Substitutions in a minibinder against a Halalkalibacterium halodurans protein

The target was the siderophore (surfactin) biosynthesis regulatory protein of Halalkalibacterium halodurans.

Target sequence: MCLSSNVNQHNDTTVVVGTISSLHSRKEELYSYLSSDERQRAERMKSSVYAERFKLIRGYLRFLLSTVLALPPNQIHFTYGKYGKPIVENNDYFFNVSHAKDYFLIGLHETAVLGVDIECPRPFPPKVHPFFFHQDEINLLASVDPDQKMRLWLSLWTRKEALGKAVGEGLSSNIGKQSVLSDTIHYNGREYVLLTQHDPSYVKTICLEGKSVQ

Starting binder sequence: MTVLEELLEEIDDAAADGELTVEEFKNLAFDLVAEAAGRLSEDEKEEAFDRIFNLMKEKQLAPERQ

The predicted pose of the binder on its target:
Amino acid sequence: MCLSSNVNQHNDTTVVVGTISSLHSRKEELYSYLSSDERQRAERMKSSVYAERFKLIRGYLRFLLSTVLALPPNQIHFTYGKYGKPIVENNDYFFNVSHAKDYFLIGLHETAVLGVDIECPRPFPPKVHPFFFHQDEINLLASVDPDQKMRLWLSLWTRKEALGKAVGEGLSSNIGKQSVLSDTIHYNGREYVLLTQHDPSYVKTICLEGKSVQ
Amino acid sequence: MTVLEELLEEIDDAAADGELTVEEFKNLAFDLVAEAAGRLSEDEKEEAFDRIFNLMKEKQLAPERQ
Repeated sequence: MCLSSNVNQHNDTTVVVGTISSLHSRKEELYSYLSSDERQRAERMKSSVYAERFKLIRGYLRFLLSTVLALPPNQIHFTYGKYGKPIVENNDYFFNVSHAKDYFLIGLHETAVLGVDIECPRPFPPKVHPFFFHQDEINLLASVDPDQKMRLWLSLWTRKEALGKAVGEGLSSNIGKQSVLSDTIHYNGREYVLLTQHDPSYVKTICLEGKSVQ
Repeated sequence: MTVLEELLEEIDDAAADGELTVEEFKNLAFDLVAEAAGRLSEDEKEEAFDRIFNLMKEKQLAPERQ
């Protein structure tokens, strides 16, 4: 008899979920990994809380990348997409980062482009803005019981964000017009696969670009 | 100044921070609303959220600087 867990054997994706507060005990180490431009960026940020989160998470990202690239963390060079997505110069490894409240999410893949997004329930109404949501998603949100709306909203939002990050457009008008109700998305001639997972504290989505075809 | 007015100013200040990506702005703005939520009516939360999404739309549509 085949175990249901065999359905999950199909991607060489490394997914790390952690807490920003747990990184604080490594603060000096993680800050030491930053490049000078990253330190200067943190100094220019108006929010000291977000400057600290940026430094901790970026330091940890550099730590993880250093292990897979066999480079010292501070010798990894990034370039940036239009909306700030960091890419390792020369594209040796694909990765993406997200955080919400105290949680961070890092996805790594040796060969496939990916986007990741994590969100947490918050004490405010799930907002449905037509620039960011497809009409079918709006209709679905309107149709579910009130106690399901927040979790459905977080699922749809993380799927949109992860798709936009994998595509490299962020939450563009075209990403908003793309329904993310299916786990397989065809967008601009490419295939993307969405995996959404719920935890008591968050919802996360991983979006992988499918193999370019045979 | 009301709680809502202070919150909207903080959201606007976050949006003006050129060092934040759209996603970082969103995260900061969502945290600001969550922190203030117990002091806001439902209508005030809707207004704050409308402001956030309109600002996100503006940031998403702004041309990238050279």

All structures and binding effects described here were computed, and would need to be confirmed by experiment.

Design 1. Binding with E19D/L28I/F49Y was predicted to hold at about the level of the starting binder, which remained the current lead. In the binder's loop, D19 kept the salt bridge to target R44 but no longer reached M45. In helix 2, I28 still packed against target Y50, without the backbone hydrogen bond of L28. In helix 3, Y49 exchanged packing on target F124 and K127 for contact with P125 and a hydrogen bond to the P123 backbone. Gains and losses may have offset one another.

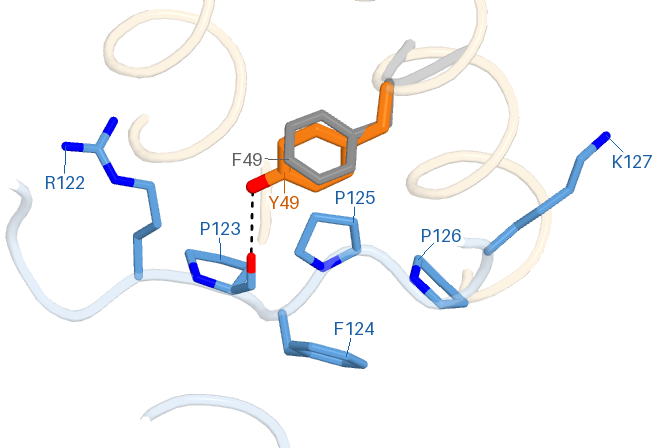
F49Y near target P123, F124, P125 and K127, with the old side chain in gray, the new one in orange and target residues in blue. Each close-up shows one of several predicted models, with close polar atoms joined by dashes; only those that persist from model to model count as bonds in the text.

Design 2. The L20K/E23D/D50E variant's predicted affinity for the target decreased sharply, and it was discarded. Binder K20, like L20, only grazed the target, and E50 preserved the salt bridge to target K127. In helix 2, the shorter D23 still paired with target K165, but lost the hydrogen bond to S98 and lay near acidic E161 as well as D117. Repulsion there was a plausible cause, although E23D was not tested alone.

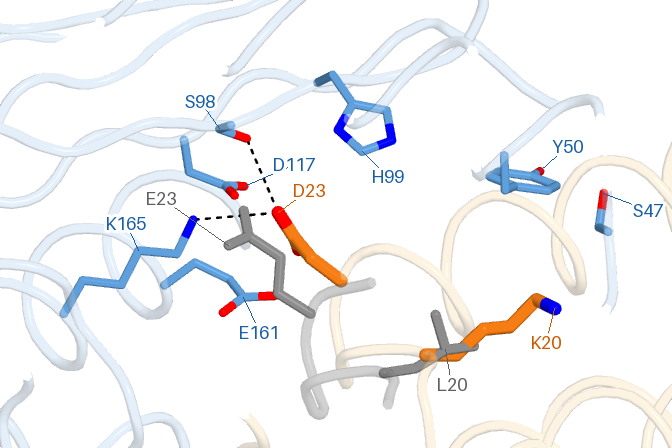
E23D and L20K, shown with target Y50, S98, D117, E161 and K165.

Design 3. Our calculations indicated that A34F disfavored complex formation, so the current lead was kept. The small A34 of helix 2 had rested against target R122 and F124. The phenylalanine touched R122 and P123 instead, while binder V33, K45 and F49 lost contact with target F124, P125 and K127, respectively. The bulky ring probably disturbed the fit of both helices against this target loop.

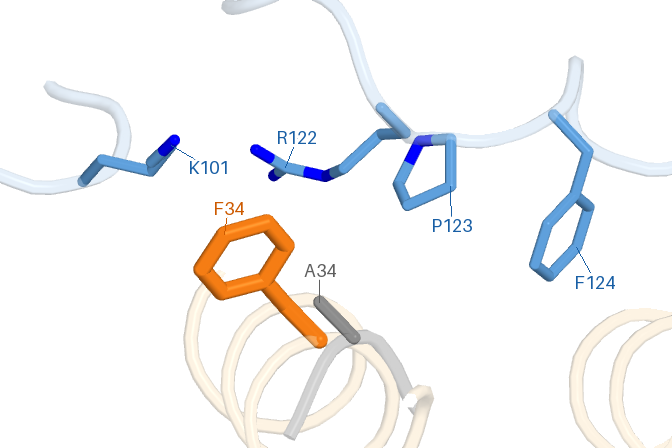
A34F beside target R122, P123 and F124.

Design 4. The predicted effect of L28Q on binding was essentially null, and the current lead stayed in place. Q28 packed against target Y50 as leucine had, though the backbone hydrogen bond and some packing elsewhere were lost. Together with the isoleucine of design 1, this suggested that binder position 28 accepted polar and nonpolar side chains alike.

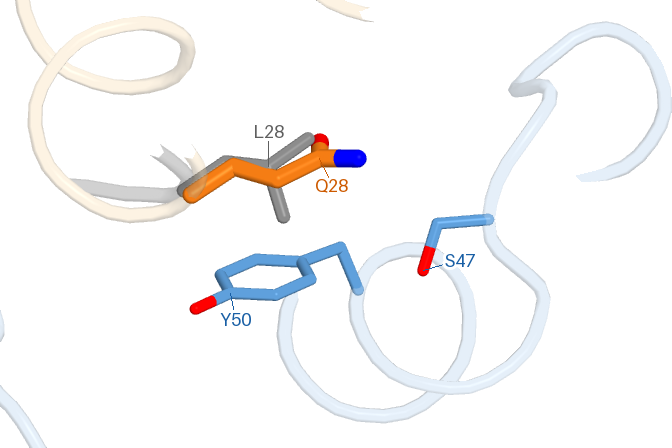
L28Q with target S47 and Y50.

Design 5. Binding with E23D/F53A/L61F was predicted to worsen greatly, and none of these substitutions was retained. Binder D23 again lost target S98, and this time lay near D117, E119 and E161, all acidic. In helix 3, F53 had filled a largely aromatic site formed by target K127, H129, F132, W153 and W157, of which alanine reached only H129 and F132. F61 lacked the contact L61 had made with target F131. Charge repulsion and lost hydrophobic packing could both have contributed.

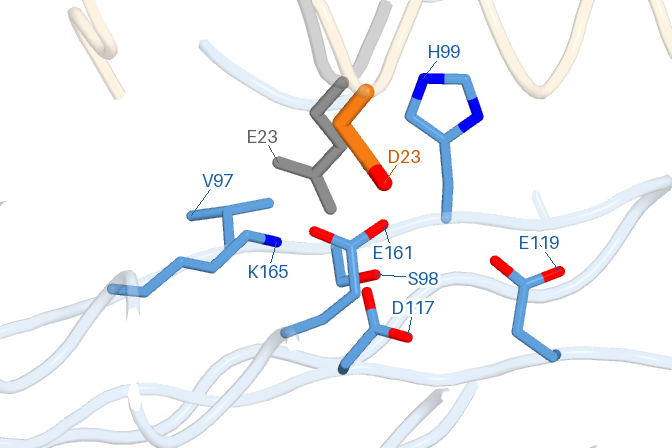
E23D among target S98, D117, E119, E161 and K165.

Design 6. The E19T/L20M/L61F variant's computed affinity decreased, leaving the current lead unchanged. Binder T19 kept the backbone hydrogen bond to target R41 but, being uncharged, could not form the R44 salt bridge that both glutamate and aspartate had made. M20 gained packing on target Y50, whereas F61 again failed to engage F131. The losses at binder positions 19 and 61 may have outweighed that gain.

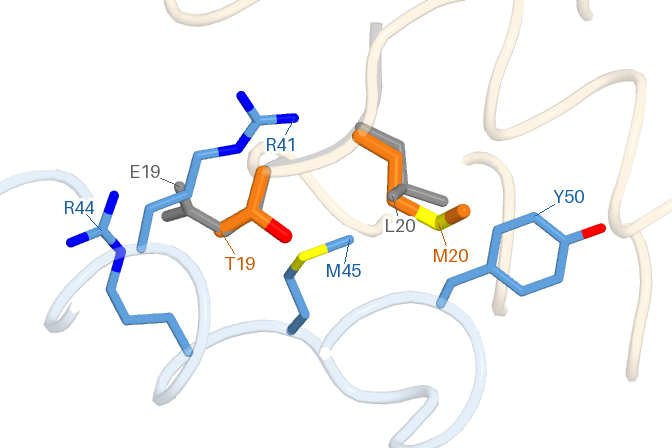
E19T and L20M alongside target R41, R44, M45 and Y50.

Design 7. Our calculations indicated that D31P strongly disfavored complex formation, and it was not carried forward. From helix 2, D31 had formed salt bridges with target R53 and R122 and a hydrogen bond with Y50. Proline made no persistent contact, and binder N27 and L28 lost their backbone hydrogen bonds to target Y50. Proline carries no charge and lacks the amide hydrogen that a helix needs, so it probably both removed an anchor and distorted the helix.

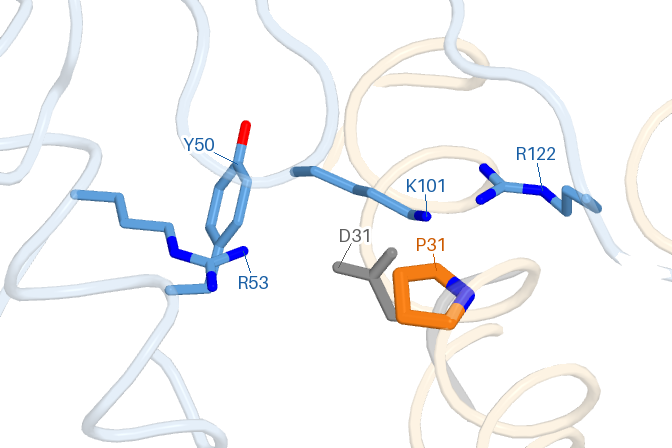
D31P with target Y50, R53 and R122.

Design 8. The predicted effect of F30E/V33Y/N54S on binding was highly unfavorable, and the current lead was retained. In helix 2, F30 had packed against target R122, F124 and W153. Glutamate gained a salt bridge to R122, but gave up the aromatic contacts and approached the like charge of target E119. Binder Y33 only brushed target F124, where valine had packed, and S54 lost the hydrogen bond to H129. Weaker packing around F124 was a likely contributor, though no substitution was isolated.

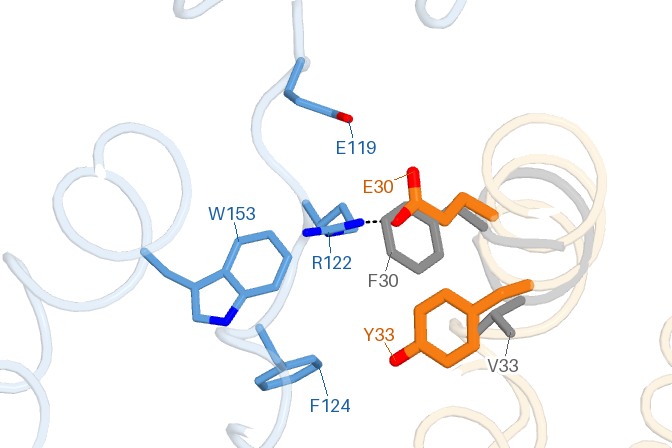
F30E and V33Y facing target E119, R122, F124 and W153.

Design 9. Binding with D31E/F49S/N54D was predicted to hold, and the design did not displace the current lead. Binder E31 kept the salt bridge to target R53 but lost R122 and Y50, suggesting that an acid here could serve without all of the aspartate's contacts. S49 replaced the phenylalanine's packing with a hydrogen bond to the target P125 backbone, and D54 preserved the hydrogen bond to H129. The large ring at binder position 49 thus appeared dispensable, at least in this combination.

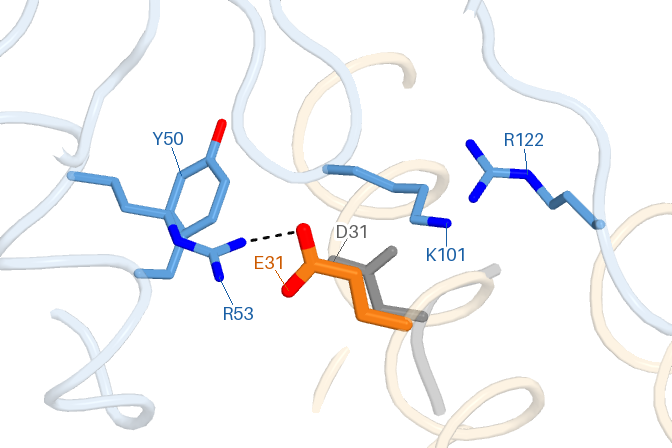
D31E near target Y50, R53 and R122.

Design 10. The E24Q variant's predicted affinity for the target decreased, and the substitution was dropped. In helix 2, E24 had formed a salt bridge with target R41, whereas the neutral glutamine packed on Y50 instead. The salt bridge from binder D31 to target R53 also disappeared. Because glutamine and glutamate are similar in size, the result pointed to the negative charge as the useful feature.

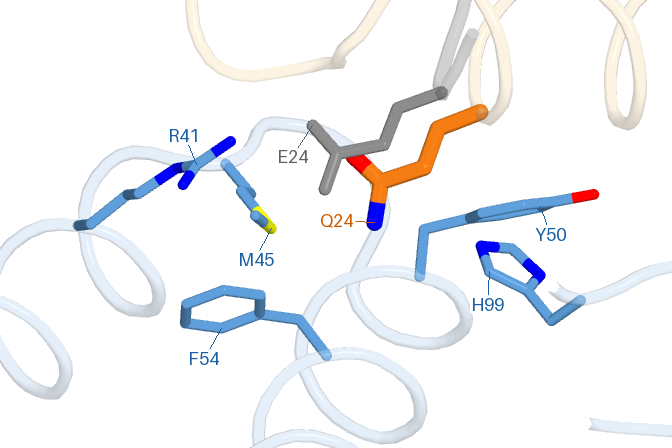
E24Q with target R41 and Y50.

Design 11. Our calculations indicated that F49M favored complex formation, and this design became the current lead. M49 kept the phenylalanine's contacts with target F124 and K127 and added P125. Binder A34 also gained packing on target P123, and binder K57 on F132. A flexible, unbranched hydrophobic side chain may have followed the contour of this target loop better than a rigid ring.

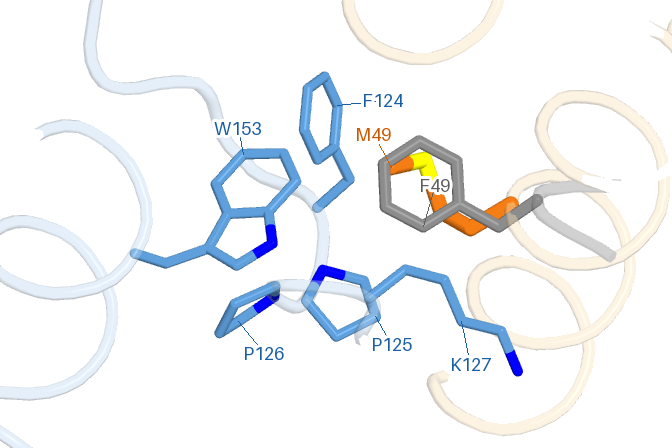
F49M against target F124, P125 and K127.

Design 12. The computed effect of L61E on binding was negligible, so the F49M design remained the current lead. E61 packed against target F131 as leucine had, presumably through its methylene groups. This helix 3 position therefore tolerated a charge, and both of these side chains made a contact that phenylalanine had missed.

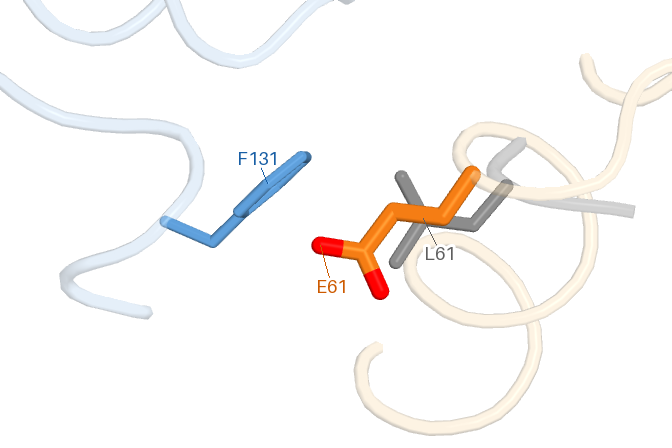
L61E next to target F131.

Design 13. Binding with L28Q/A37Y/P63V was predicted to stay about the same, and the substitutions were not adopted. Binder Q28 still touched target Y50, and Y37 found no partner beyond the P123 already reached by alanine. Near the end of helix 3, where P63 had made no lasting contact, V63 packed on target K82 and Y83 and hydrogen-bonded to K82 through its backbone. Losses in helix 2, including the contacts of binder N27 with target Y50, may have canceled this gain.

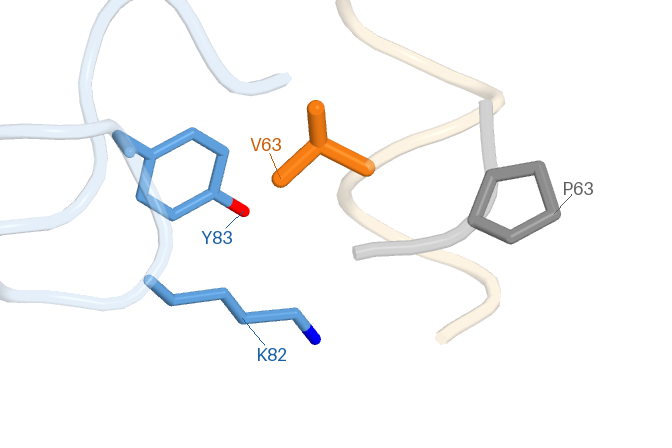
P63V with target K82 and Y83, the old binder superimposed on the new pose.

Design 14. The N27E/A34D/P63V variant's predicted affinity increased, and it became the current lead, with F49M retained. Binder N27 had contacted target Y50 and H99; E27 instead packed on A100 and formed a salt bridge with R122, despite lying near E119. Binder D34 kept the alanine's packing on target R122 and P123 and added salt bridges to K101 and R122. V63 repeated its contacts with target K82 and Y83. Hydrogen bonds from binder E23 to target S98 and from D31 to Y50 were lost, so neither seemed essential. Better charge matching with the basic patch around R122 was a plausible explanation, but no substitution could be credited individually.

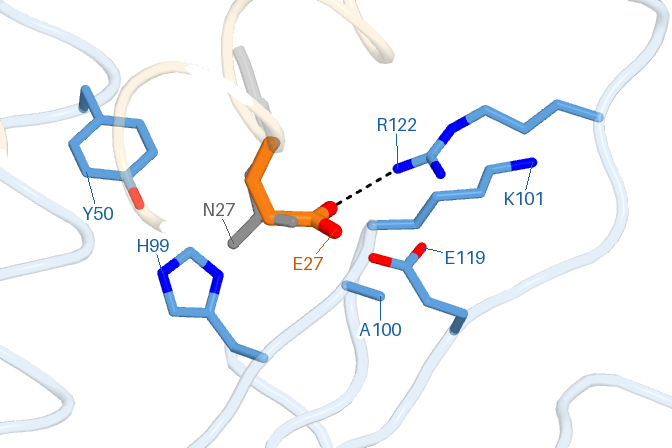
N27E with target Y50, H99, A100, E119 and R122.

Design 15. Our calculations indicated that M49Y disfavored complex formation, and methionine was kept. Y49 touched target F124 but no longer K127, and binder F30 and V33 both lost their packing on F124. The rigid ring may have interfered with its neighbors. This was consistent with design 1, where tyrosine had been tolerated in place of another ring and had not been compared with methionine.

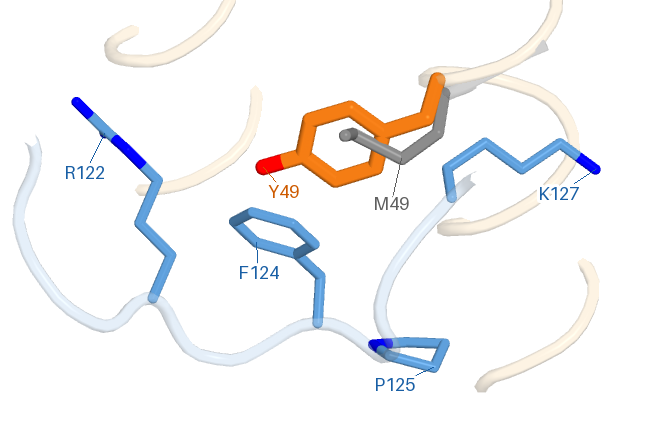
M49Y beside target F124, P125 and K127.

The best design overall was design 14, which carried N27E/A34D/F49M/P63V. It was predicted to bind far better than the starting binder, and its interface was modeled with confidence.

Final binder sequence: MTVLEELLEEIDDAAADGELTVEEFKELAFDLVDEAAGRLSEDEKEEAMDRIFNLMKEKQLAVERQ

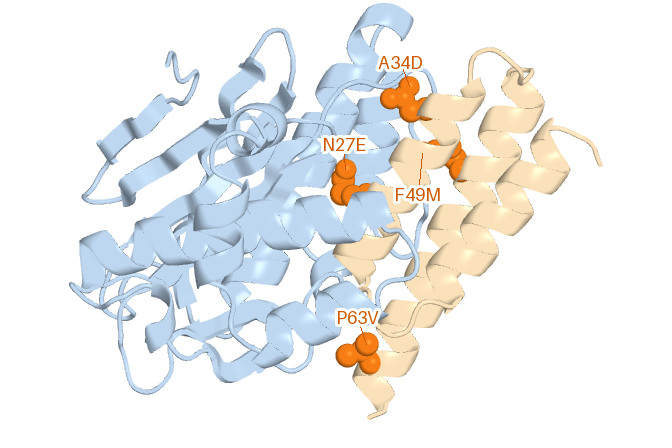
The whole final complex, with the target in pale blue, the binder in pale orange and side chains that differ from the start as orange spheres.

Overall, the predictions favored a binder that met the target's basic residues with acids and its aromatic surface with well-fitted hydrophobic groups. Acids at binder positions 19, 24 and 31 paired with target R44, R41 and R53, respectively, and E27 and D34 joined D31 around target R122, with D34 also reaching K101. Binder E23 paired with target K165, binder D50 with target K127, and binder K26, never varied, with target E119 and E161. Binder F30, V33, F53 and M56 covered the surface formed by target F124, F132, W153 and W157, and flexible methionine was preferred over a ring at position 49. Binder Q60 and V63 extended the interface to target Y83, although valine's own benefit was not established. Positions 28 and 61 tolerated polar side chains.

The predictions argued most directly against proline at binder position 31, removal of the charge at 24, and aromatic rings at 34 or 49. Less certainly, because these changes were only tested in combination, they also disfavored shortening E23 beside the target's acidic cluster, neutralizing position 19, replacing F30 or F53 with a charged or small residue, and placing a ring at 33 or 61.